The target is a HIT domain-containing protein from Hahella, with this sequence: MPDCLFCLIAKDHEPSSCVFEDADCKVFLDIYPVSKGHMLIIPKNHYVTYDELSDRLRESLSKVTHLMCKAVMASDLAPLGYNIQVNNGTAANQHVPHLHIHVIPRYRGDVIKVMTHFLLQAPGIFIGKRSHKSLSPVVDIIRSAISDLENQPTISTG

The starting binder is a nanobody (VHH) of 125 residues: QVQLVESGGGLVQAGGSLRLACIASGRTDKILAMAWFRQAPGKEREFVAAIKWSDDKTYYGESVKGRFTISRDNAKNTVYLQMNRLKPEDTAVYFCAAILYRVGPYDRPETYSFWGQGTQVTVSS

In silico complex, binder last:
């Protein structure tokens, strides 16, 4: 879809803070992050909701999501945990009609900030857009963790 | 596993043209991108060009932009490098490279997991 922001990001026609890309998926930092290291995982082809995915693409997205979760937990960001969230349809607060899986790292004492984000669910509340330059240190941290995981001997086929 | 075989290298006079080819085999359905790098004697590998397989987005090194064109043939799993207006400083071993996923930028050799053996290009003055 030529007018879809996430399609443009997938094709490198729109800038992104990319941390991982393969044939099917692209992973980049949210520019209105709920928390430090908030990642979006998208299929490169245009699908709107999770139930529209083919079995093959669902498997590809699941593998990438799992890798991102392992990477963020192993990273120097040192989160205490994470949420995986997929919003499907406008009633579920899907603001961009292109499937995206959120990985939201969680930190000590962040409950009020995170709950405020979910309760408000208004794009304008988070007007403080983060520049790609300001996100660059977080990109580097996550990329380093991904690279370390891919070089581990026990992960030879995955 | 992806295996890469380069061809098309040789001797050419300055101002001439040459077309390199790289044939990929193995797990080619999962290729994210293919690229060309080159290495002159005593120098580090230099990025030449890359192409993404999903959308044919292309990237070029500054020293070759406007003179070299990367392209591919989906049916044959082949990537081409058309080199025009060749200069003696283009003399190098040209390597084809491929990746199935990336963590880093397309213009760094460390990003690429699979490499060909290289083909010599010599540009005489």
């Amino acid at each position: 879809m030529p007018d879809c922001l996430f399609c443009l990001i997938a094709k490198d026609h729109e800038p992104s803070s990319c941390v991982f890309e393969d044939a099917d998926c692209k992973v980049f930092l949210d520019i209105y992050p709920v928390s430090k290291g908030h990642m979006l995982i998208i299929p490169k082809n245009h699908y709107v909701t999770y139930d529209e995915l083919s079995d093959r693409l669902r498997e590809s997205l699941s593998k990438v999501t799992h890798l991102m979760c392992k990477a963020v937990m192993a990273s120097d960001l040192a989160p205490l945990g994470y949420n995986i969230q997929v919003n499907n349809g406008t009633a579920a607060n899907q603001h961009v009609p292109h499937l995206h899986i959120h990985v939201i790292p969680r930190y000590r004492g962040d409950v009020i900030k995170v709950m405020t984000h979910f309760l408000l669910q208004a794009p304008g509340i988070f007007i403080g857009k983060r520049s790609h330059k300001s996100l660059s240190p977080v990109v580097d941290i996550i990329r380093s963790a991904i690279s370390d995981l891919e070089n581990q001997p026990t992960i030879s086929t995955g | 596993q992806v295996q890469l075989v380069e061809s098309g290298g040789g001797l050419v006079q300055a101002g001439g043209s040459l077309r390199l080819a790289c044939i990929a085999s193995g797990r080619t359905d999962k290729i994210l991108a293919m690229a060309w790098f080159r290495q002159a004697p005593g120098k580090e590998r230099e990025f030449v060009a890359a192409i993404k397989w999903s959308d044919d987005k292309t990237y070029y090194g500054e020293s070759v932009k406007g003179r070299f064109t990367i392209s591919r043939d989906n049916a044959k799993n082949t990537v081409y490098l058309q080199m025009n207006r060749l200069k003696p400083e283009d003399t190098a071993v040209y390597f084809c490279a491929a990746i199935l996923y990336r963590v880093g930028p397309y213009d760094r050799p460390e990003t690429y997991s699979f490499w060909g053996q290289g083909t010599q290009v010599t540009v005489s003055s």

Residues are numbered sequentially along each chain, not by an antibody scheme. Every structure and change in binding described here is a computational prediction, not an experimental observation.

The site centres on a target strand carrying Phe20 and Glu21, which runs into a loop with Asp22 and Asp24. On one side lie Ala10, Lys11, Asp12 and His13, and on the other is a helix bearing Arg143, Ile146 and Glu150. Lys26, Lys44 and Arg56 add positive charge nearby, and all three of the binder's CDR loops reach this surface. Each step changes the current lead, the best design so far, and is judged against it.

Q: Step 1 is L32Q. The binder's Leu32, in CDR1, rests against the target's Glu21 and Asp22. Is the L32Q variant predicted to be the better binder here?

A: No, it is predicted to be far worse, and the starting design remains the lead. The model cannot place the variant on the target with confidence, so there are no new contacts to read. Even acidic residues have nonpolar carbons, and leucine probably fits against these better than a polar amide does.

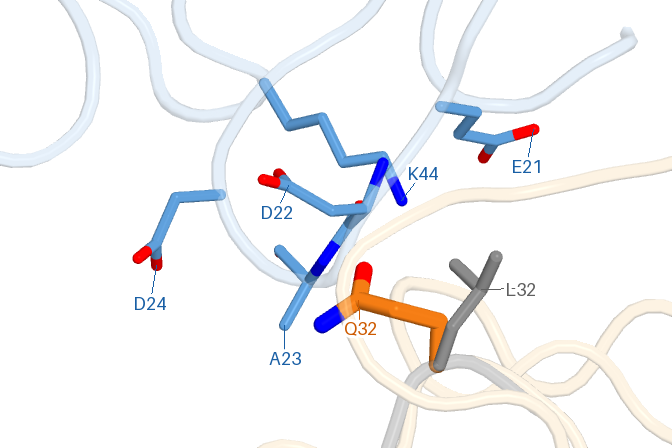
L32Q is overlaid on the earlier pose near the target's Glu21 and Asp22, with the old side chain gray, the new one orange and target residues blue. In every panel, a dashed line is a polar contact in that particular model; a bond that most other predictions lack is treated as absent in the text.

Q: Step 2 is S54F. The binder's Ser54, in CDR2, only grazes the target's Lys44. Is predicted binding lower or higher after S54F?

A: Much lower, and the change is dropped. No dependable binding arrangement emerges. So light a contact does not explain the loss, though a large hydrophobic ring may be hard to accommodate in this polar spot.

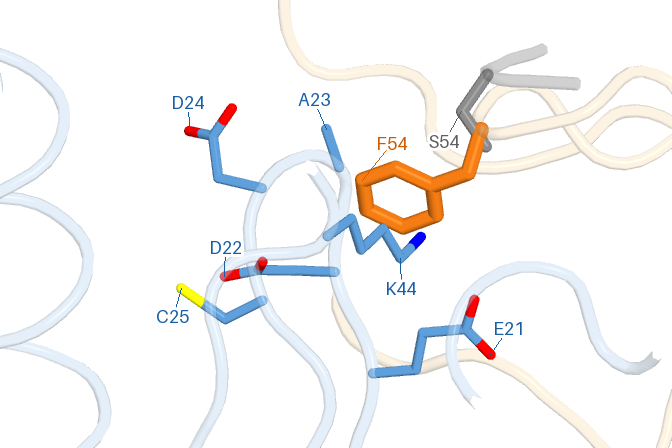
S54F is overlaid on the earlier pose, with the target's Glu21 to Cys25 and Lys44.

Q: Step 3 is L32D+Y101F+G104S. Binder Leu32 lies against target Glu21 and Asp22. In CDR3, Tyr101 contacts the target's Phe20, Asp22 and Glu150 and hydrogen-bonds to the last, while Gly104 brushes Arg143. Briefly: what do these changes do to predicted binding?

A: They impair it severely, leaving the binder's placement uncertain, and none is kept. Asp32 would bring negative charge to an acidic patch, Phe101 lacks the hydroxyl for the bond to Glu150, and Ser104 could restrict the loop. The blame cannot be assigned to any one of them.

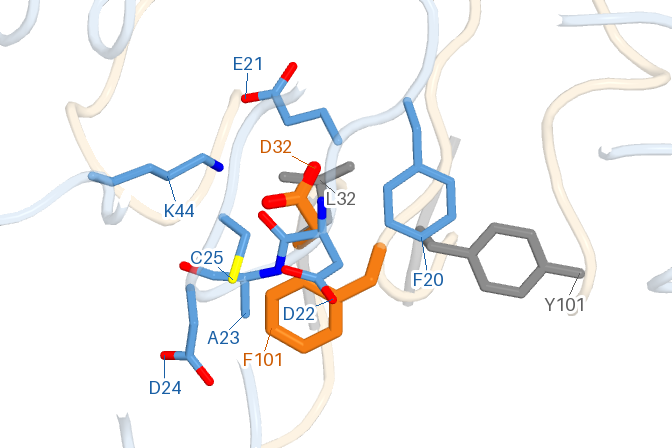
Y101F and L32D are overlaid on the earlier pose beside the target's Phe20 to Asp24.

Q: Step 4 is R102Y. The binder's Arg102, in CDR3, lies against the target's Glu21, with both a salt bridge and a backbone-to-backbone hydrogen bond. It is also near the like charges of target Lys26 and Arg143. Is the R102Y variant modelled as a stronger binder than the current lead?

A: No, far weaker, so Arg102 stays. The model finds no convincing complex. Tyrosine cannot form the salt bridge, which apparently matters more than any relief from the positive neighbours.

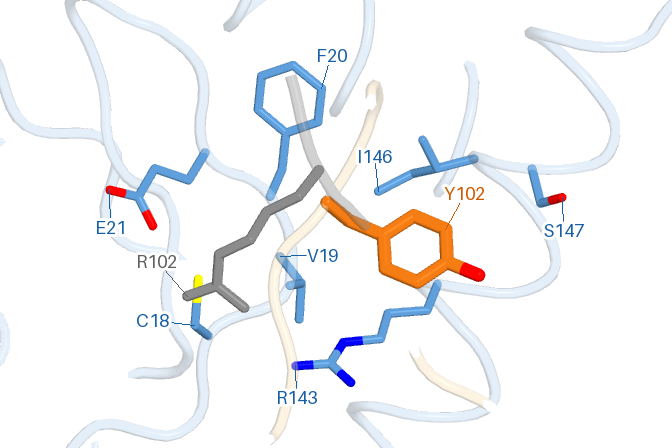
R102Y is shown with the target's Cys18 to Glu21, Arg143 and Ile146.

Q: Step 5 is Y59K. The binder's Tyr59, in CDR2, hydrogen-bonds to the target's Asp12. Is Y59K predicted to be deleterious to binding?

A: Yes, deleterious, and the lead is unchanged. The variant's position on the target is unreliable. Lysine could in principle pair with aspartate, but a rigid ring may present a hydrogen-bond donor at the required spot better than a flexible chain can.

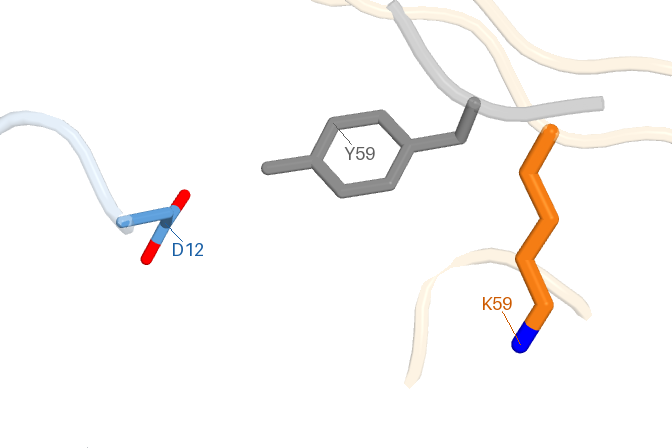
Y59K is shown with the target's Asp12.

Q: Step 6 is K57S. The binder's Lys57, in CDR2, makes only glancing contact with the target's Lys11, Asp12 and His13. In which direction does K57S push predicted binding?

A: Upward, and this variant becomes the current lead. Ser57 hydrogen-bonds to the backbone of target Lys11. The likely benefit is a defined contact in place of a loose one, perhaps helped by removing a positive charge near Lys11.

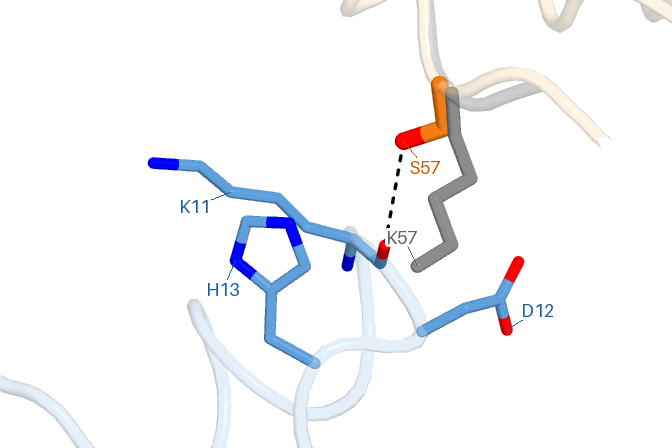
K57S is shown beside the target's Lys11, Asp12 and His13.

Q: Step 7 is Y59H, again replacing the binder tyrosine that hydrogen-bonds to target Asp12. Is the Y59H variant predicted to be the better binder here?

A: No, it is predicted to be worse, so Tyr59 stays. His59 makes no lasting contact with the target. Binder Lys52 also ceases to sit near target Lys26, but shedding that like-charge pairing does not compensate. Histidine is probably too short to reach Asp12. Taken with Y59K, this suggests that both tyrosine's reach and its rigidity count.

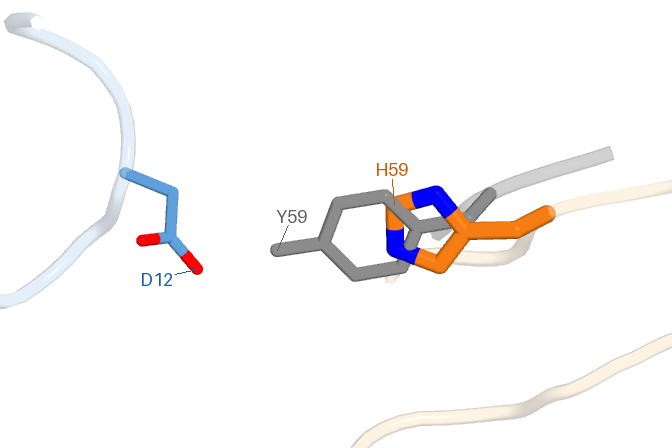
Y59H is shown with the target's Asp12.

Q: Step 8 is S57Y. The binder's Ser57 hydrogen-bonds to the backbone of target Lys11. Is predicted binding lower or higher after S57Y?

A: Higher, and the current lead now carries Tyr57. It hydrogen-bonds to the backbone of target Asp12 instead, and its side chain settles against Asp12 and His13. Both serine and tyrosine offer an uncharged hydroxyl, and the ring probably adds useful contact surface.

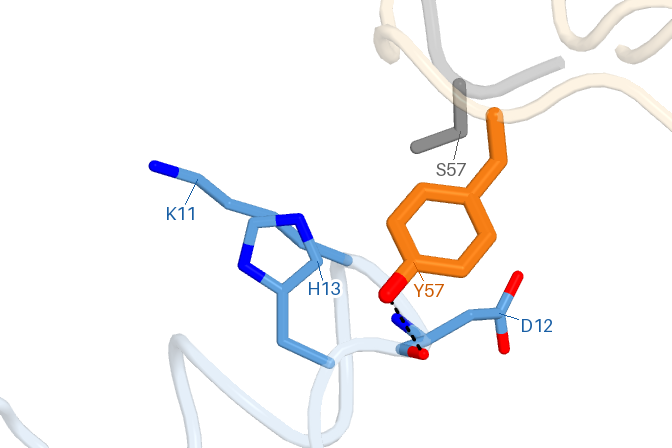
S57Y is shown beside the target's Lys11, Asp12 and His13.

Q: Step 9 is K52E+L100F+V103I. Binder Lys52, in CDR2, forms salt bridges with target Asp12 and Glu21, close to the positive Lys26 and Lys44. In CDR3, Leu100 skims the target's Asp22 and Ala23. Val103 nestles against Arg143 and Ile146, and its backbone hydrogen-bonds to Arg143. Briefly: how does predicted binding respond?

A: It is greatly impaired, with no trustworthy docking, and the set is discarded. Reversing the charge at 52 is a natural suspect, since it turns attraction to Asp12 and Glu21 into repulsion. The added bulk at 100 or 103 could also contribute, and this step cannot separate them.

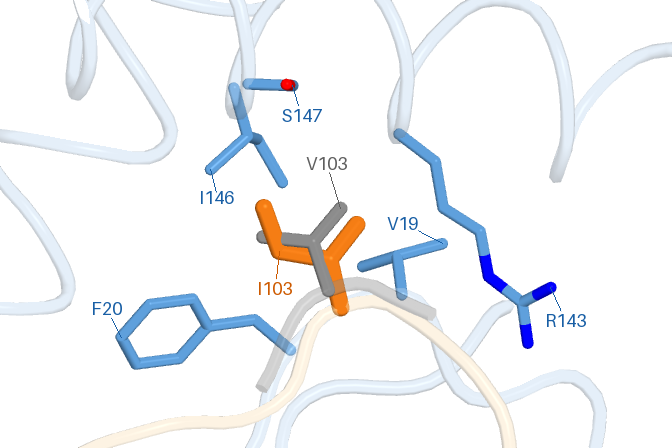
V103I is shown with the target's Val19, Phe20, Arg143 and Ile146.

Q: Step 10 is D55W+L100R+V103E. In the current lead, binder Asp55 of CDR2 sits near the like charge of target Glu21. Leu100 still skims Asp22 and Ala23, and Val103 still engages Arg143 and Ile146. Is this variant expected to be a stronger binder than the current lead?

A: No, much weaker, and the lead stands. The model cannot settle on a bound position. On paper, Arg100 could pair with target Asp22 and Glu103 with target Arg143. Yet glutamate would also put charge against the hydrophobic Ile146, and tryptophan adds considerable bulk. Any of the three changes may be responsible.

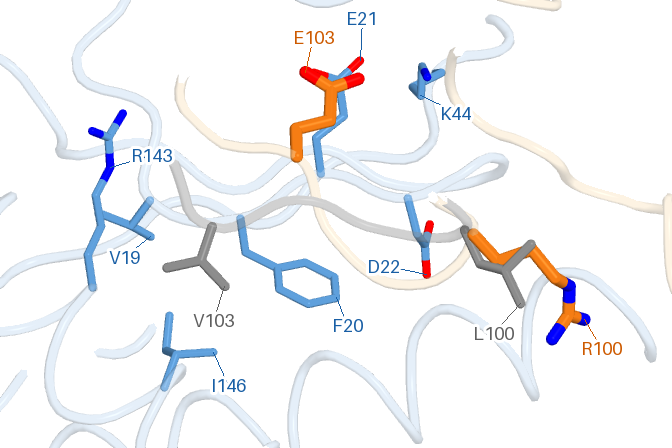
V103E and L100R are overlaid on the earlier pose near the target's Phe20 to Asp22, Arg143 and Ile146.

Q: Step 11 is D55N alone, replacing the binder aspartate near target Glu21 with a neutral residue of similar shape. Is D55N predicted to be deleterious to binding?

A: Yes, strongly so, and Asp55 is retained. The complex is no longer modelled with confidence. The contacts do not explain this, since removing a like charge would ordinarily be expected to help.

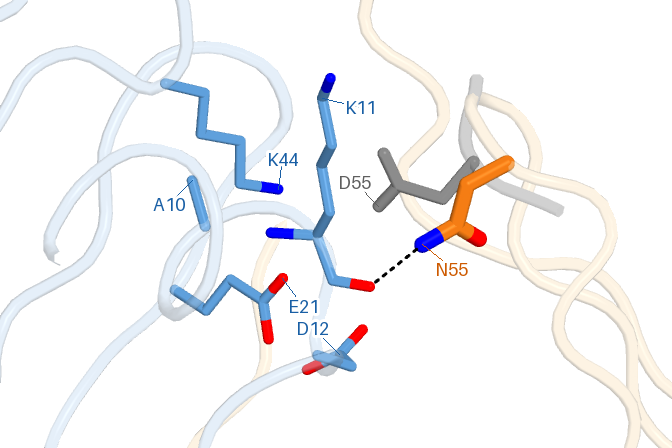
D55N is shown with the target's Ala10 to Asp12, Glu21 and Lys44.

Q: Step 12 is V103P. Binder Val103 sits against target Arg143 and Ile146, with a hydrogen bond from its backbone to Arg143. In which direction does V103P push predicted binding?

A: Sharply downward, so Val103 stays. No credible bound arrangement is found. Proline is also small and nonpolar, but it constrains the backbone and has no amide hydrogen. It may distort the stretch of CDR3 that meets both the target's helix and Glu21.

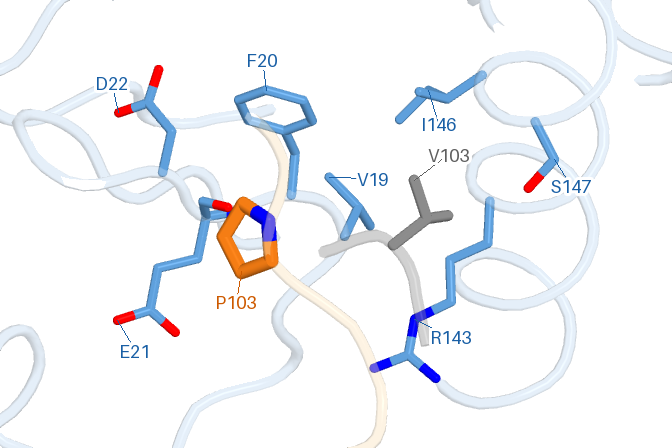
V103P is overlaid on the earlier pose near the target's Phe20, Glu21, Arg143 and Ile146.

Q: Step 13 is K30R+S54D+T111E. Binder Lys30, in CDR1, forms a salt bridge with target Asp24, near the like charge of Arg56. In the current lead, neither Ser54 in CDR2 nor Thr111 in CDR3 has a consistent target contact. Is this variant predicted to be the better binder here?

A: Yes, it is predicted to be better, and all three changes enter the current lead. Arg30 keeps the bridge to Asp24 and remains near Arg56. Asp54 lightly touches target Lys11, and Glu111 makes no persistent contact. Arginine may form a better bridge, or Asp54 may benefit from the positive Lys11, fitting a polar spot that phenylalanine did not. The contacts change little, and no single change can take the credit.

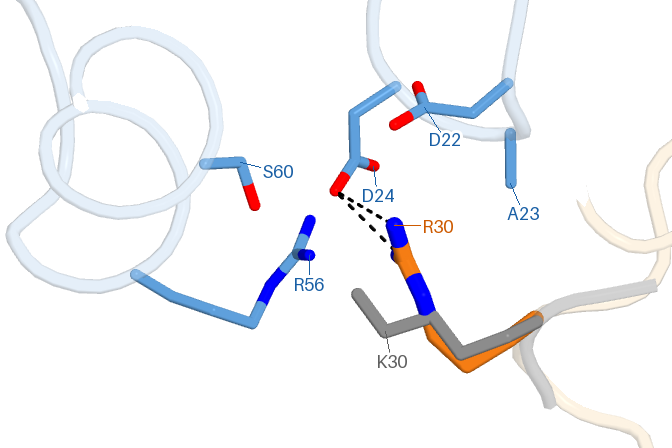
K30R is shown with the target's Asp22 to Asp24, Arg56 and Ser60.

Q: Step 14 is D55N again, this time beside Asp54. In this lead, binder Asp55 just brushes target Lys11. Is predicted binding lower or higher after D55N?

A: Neither; it is essentially the same, and the lead keeps Asp55. Asn55 gains a hydrogen bond to the backbone of target Lys11, without a net benefit. The same change was very costly in step 11, so its effect depends on the surrounding sequence. Perhaps Asp54 now supplies a negative charge the loop needs, though that is untested.

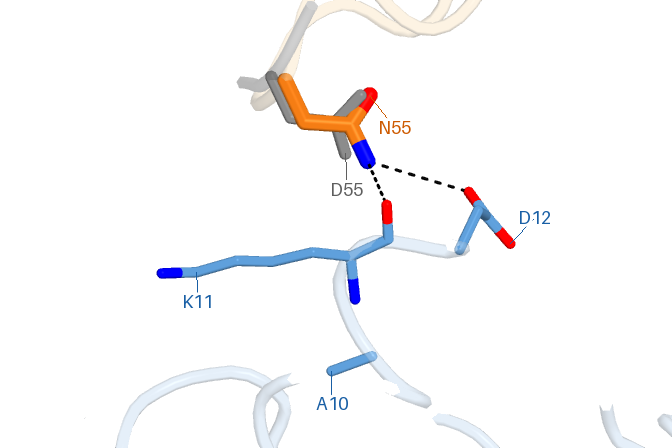
D55N is shown beside the target's Ala10, Lys11 and Asp12.

Q: Step 15 is Y101P. Binder Tyr101 lies against target Phe20, Asp22 and Glu150, and hydrogen-bonds to Glu150. Briefly: what does Y101P do to predicted binding?

A: It impairs it heavily, and Tyr101 stays. The binder has no well-defined place on the target. Proline removes the aromatic surface and the hydroxyl while constraining the backbone, and any of these could underlie the loss.

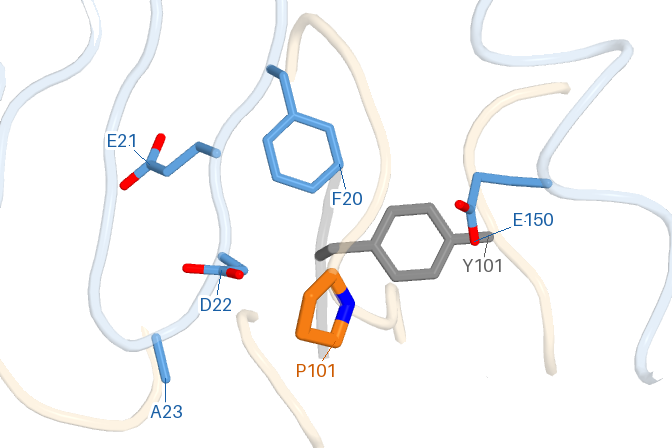
Y101P is shown with the target's Phe20 to Ala23 and Glu150.

Q: Step 16 is R102K. Binder Arg102 holds target Glu21 through a salt bridge and a backbone hydrogen bond, near the positive Lys26 and Arg143. Is the R102K variant modelled as a stronger binder than the current lead?

A: No, weaker, and the change is not kept. Lys102 preserves the backbone bond but loses the salt bridge, and binder Tyr106 loses its own hydrogen bond to Glu21. Positive charge alone seems insufficient. Arginine's longer reach and flat guanidinium group probably organize the contacts around Glu21 in a way that neither lysine nor tyrosine can.

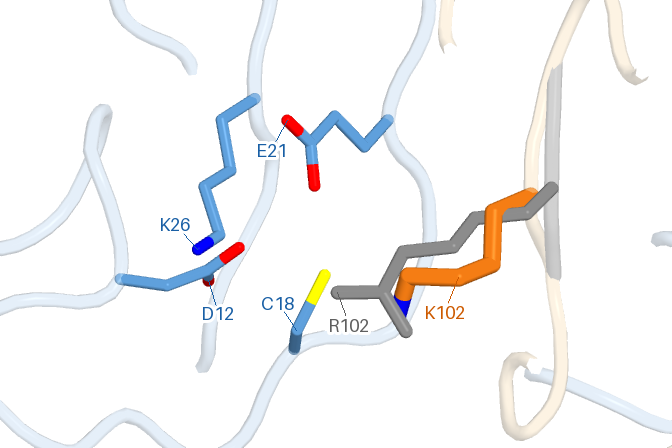
R102K is shown with the target's Asp12, Cys18, Glu21 and Lys26.

Q: Step 17 is G104D. Binder Gly104, in CDR3, has only a faint contact with target Arg143. Is G104D predicted to be deleterious to binding?

A: Yes, severely, so Gly104 remains. Despite the prospect of a salt bridge to Arg143, the model gives no reliable complex. The loop may need glycine's flexibility or lack room for a side chain, which would also fit the result of the set containing G104S.

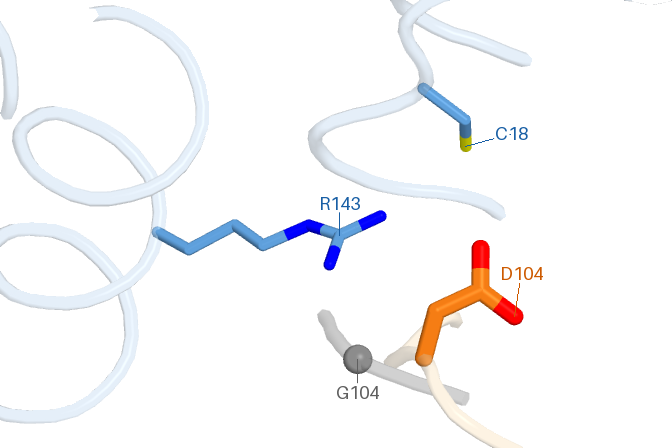
G104D is overlaid on the earlier pose with the target's Cys18 and Arg143.

Q: Step 18 is D56G. Binder Asp56, in CDR2, has no regular contact with the target. In which direction does D56G push predicted binding?

A: Nowhere; it stays about level, and the lead keeps Asp56. Gly56 likewise makes no stable contact, suggesting that this side chain contributes little to the interface.

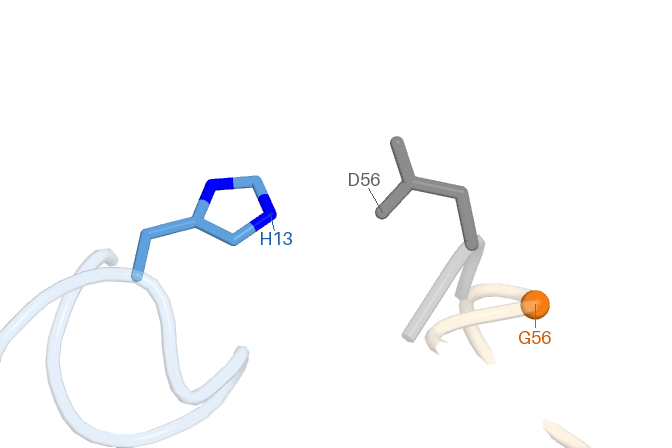
D56G is shown with the target's His13.

The best design is the lead from step 13, which differs from the start by K30R+S54D+K57Y+T111E. It is predicted to bind far better than the starting nanobody, and its interface is modelled with confidence.

Its sequence is: QVQLVESGGGLVQAGGSLRLACIASGRTDRILAMAWFRQAPGKEREFVAAIKWDDDYTYYGESVKGRFTISRDNAKNTVYLQMNRLKPEDTAVYFCAAILYRVGPYDRPEEYSFWGQGTQVTVSS

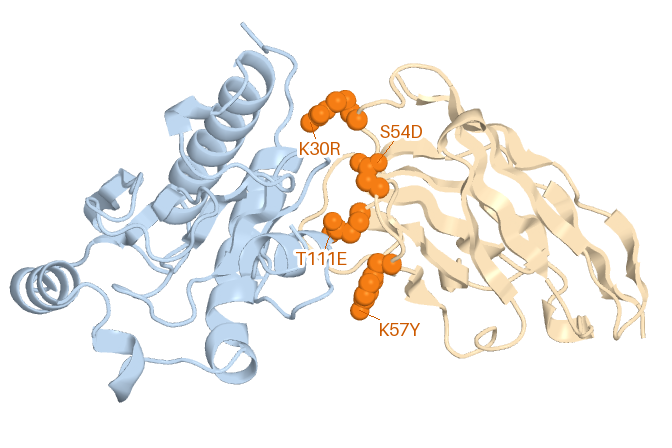
The whole final complex is shown with the target pale blue, the binder pale orange and the side chains that differ from the start as orange spheres.

The predictions favor a binder built around the target's Glu21. Arginine at binder position 102 grips it through both side chain and backbone, Tyr106 hydrogen-bonds to it, and the nonpolar Leu32 covers it and Asp22. Lys52 bridges Glu21 and Asp12 and hydrogen-bonds to the backbone of Ala10, although its own importance was never isolated.

Around that centre, they favor tyrosine at binder position 59 to reach target Asp12, at 57 to lie against Asp12 and His13, and at 101 to span Phe20, Asp22 and Glu150. Valine at 103 suits target Arg143 and Ile146, with glycine beside it at 104. The best design also has arginine at 30 facing target Asp24 and acidic residues at 54 and 111, changes supported only as a group.

The predictions argue against a polar residue at binder position 32, a bulky ring at 54, proline at 101 or 103, aspartate at 104, and trading Tyr59 or Arg102 even for chemically related residues. Asp55 is best neutralized only with caution, as its tolerance depends on context. Opposite charge alone is a poor guide on this surface, where the favored side chains also appear to have the reach and shape to meet their partners.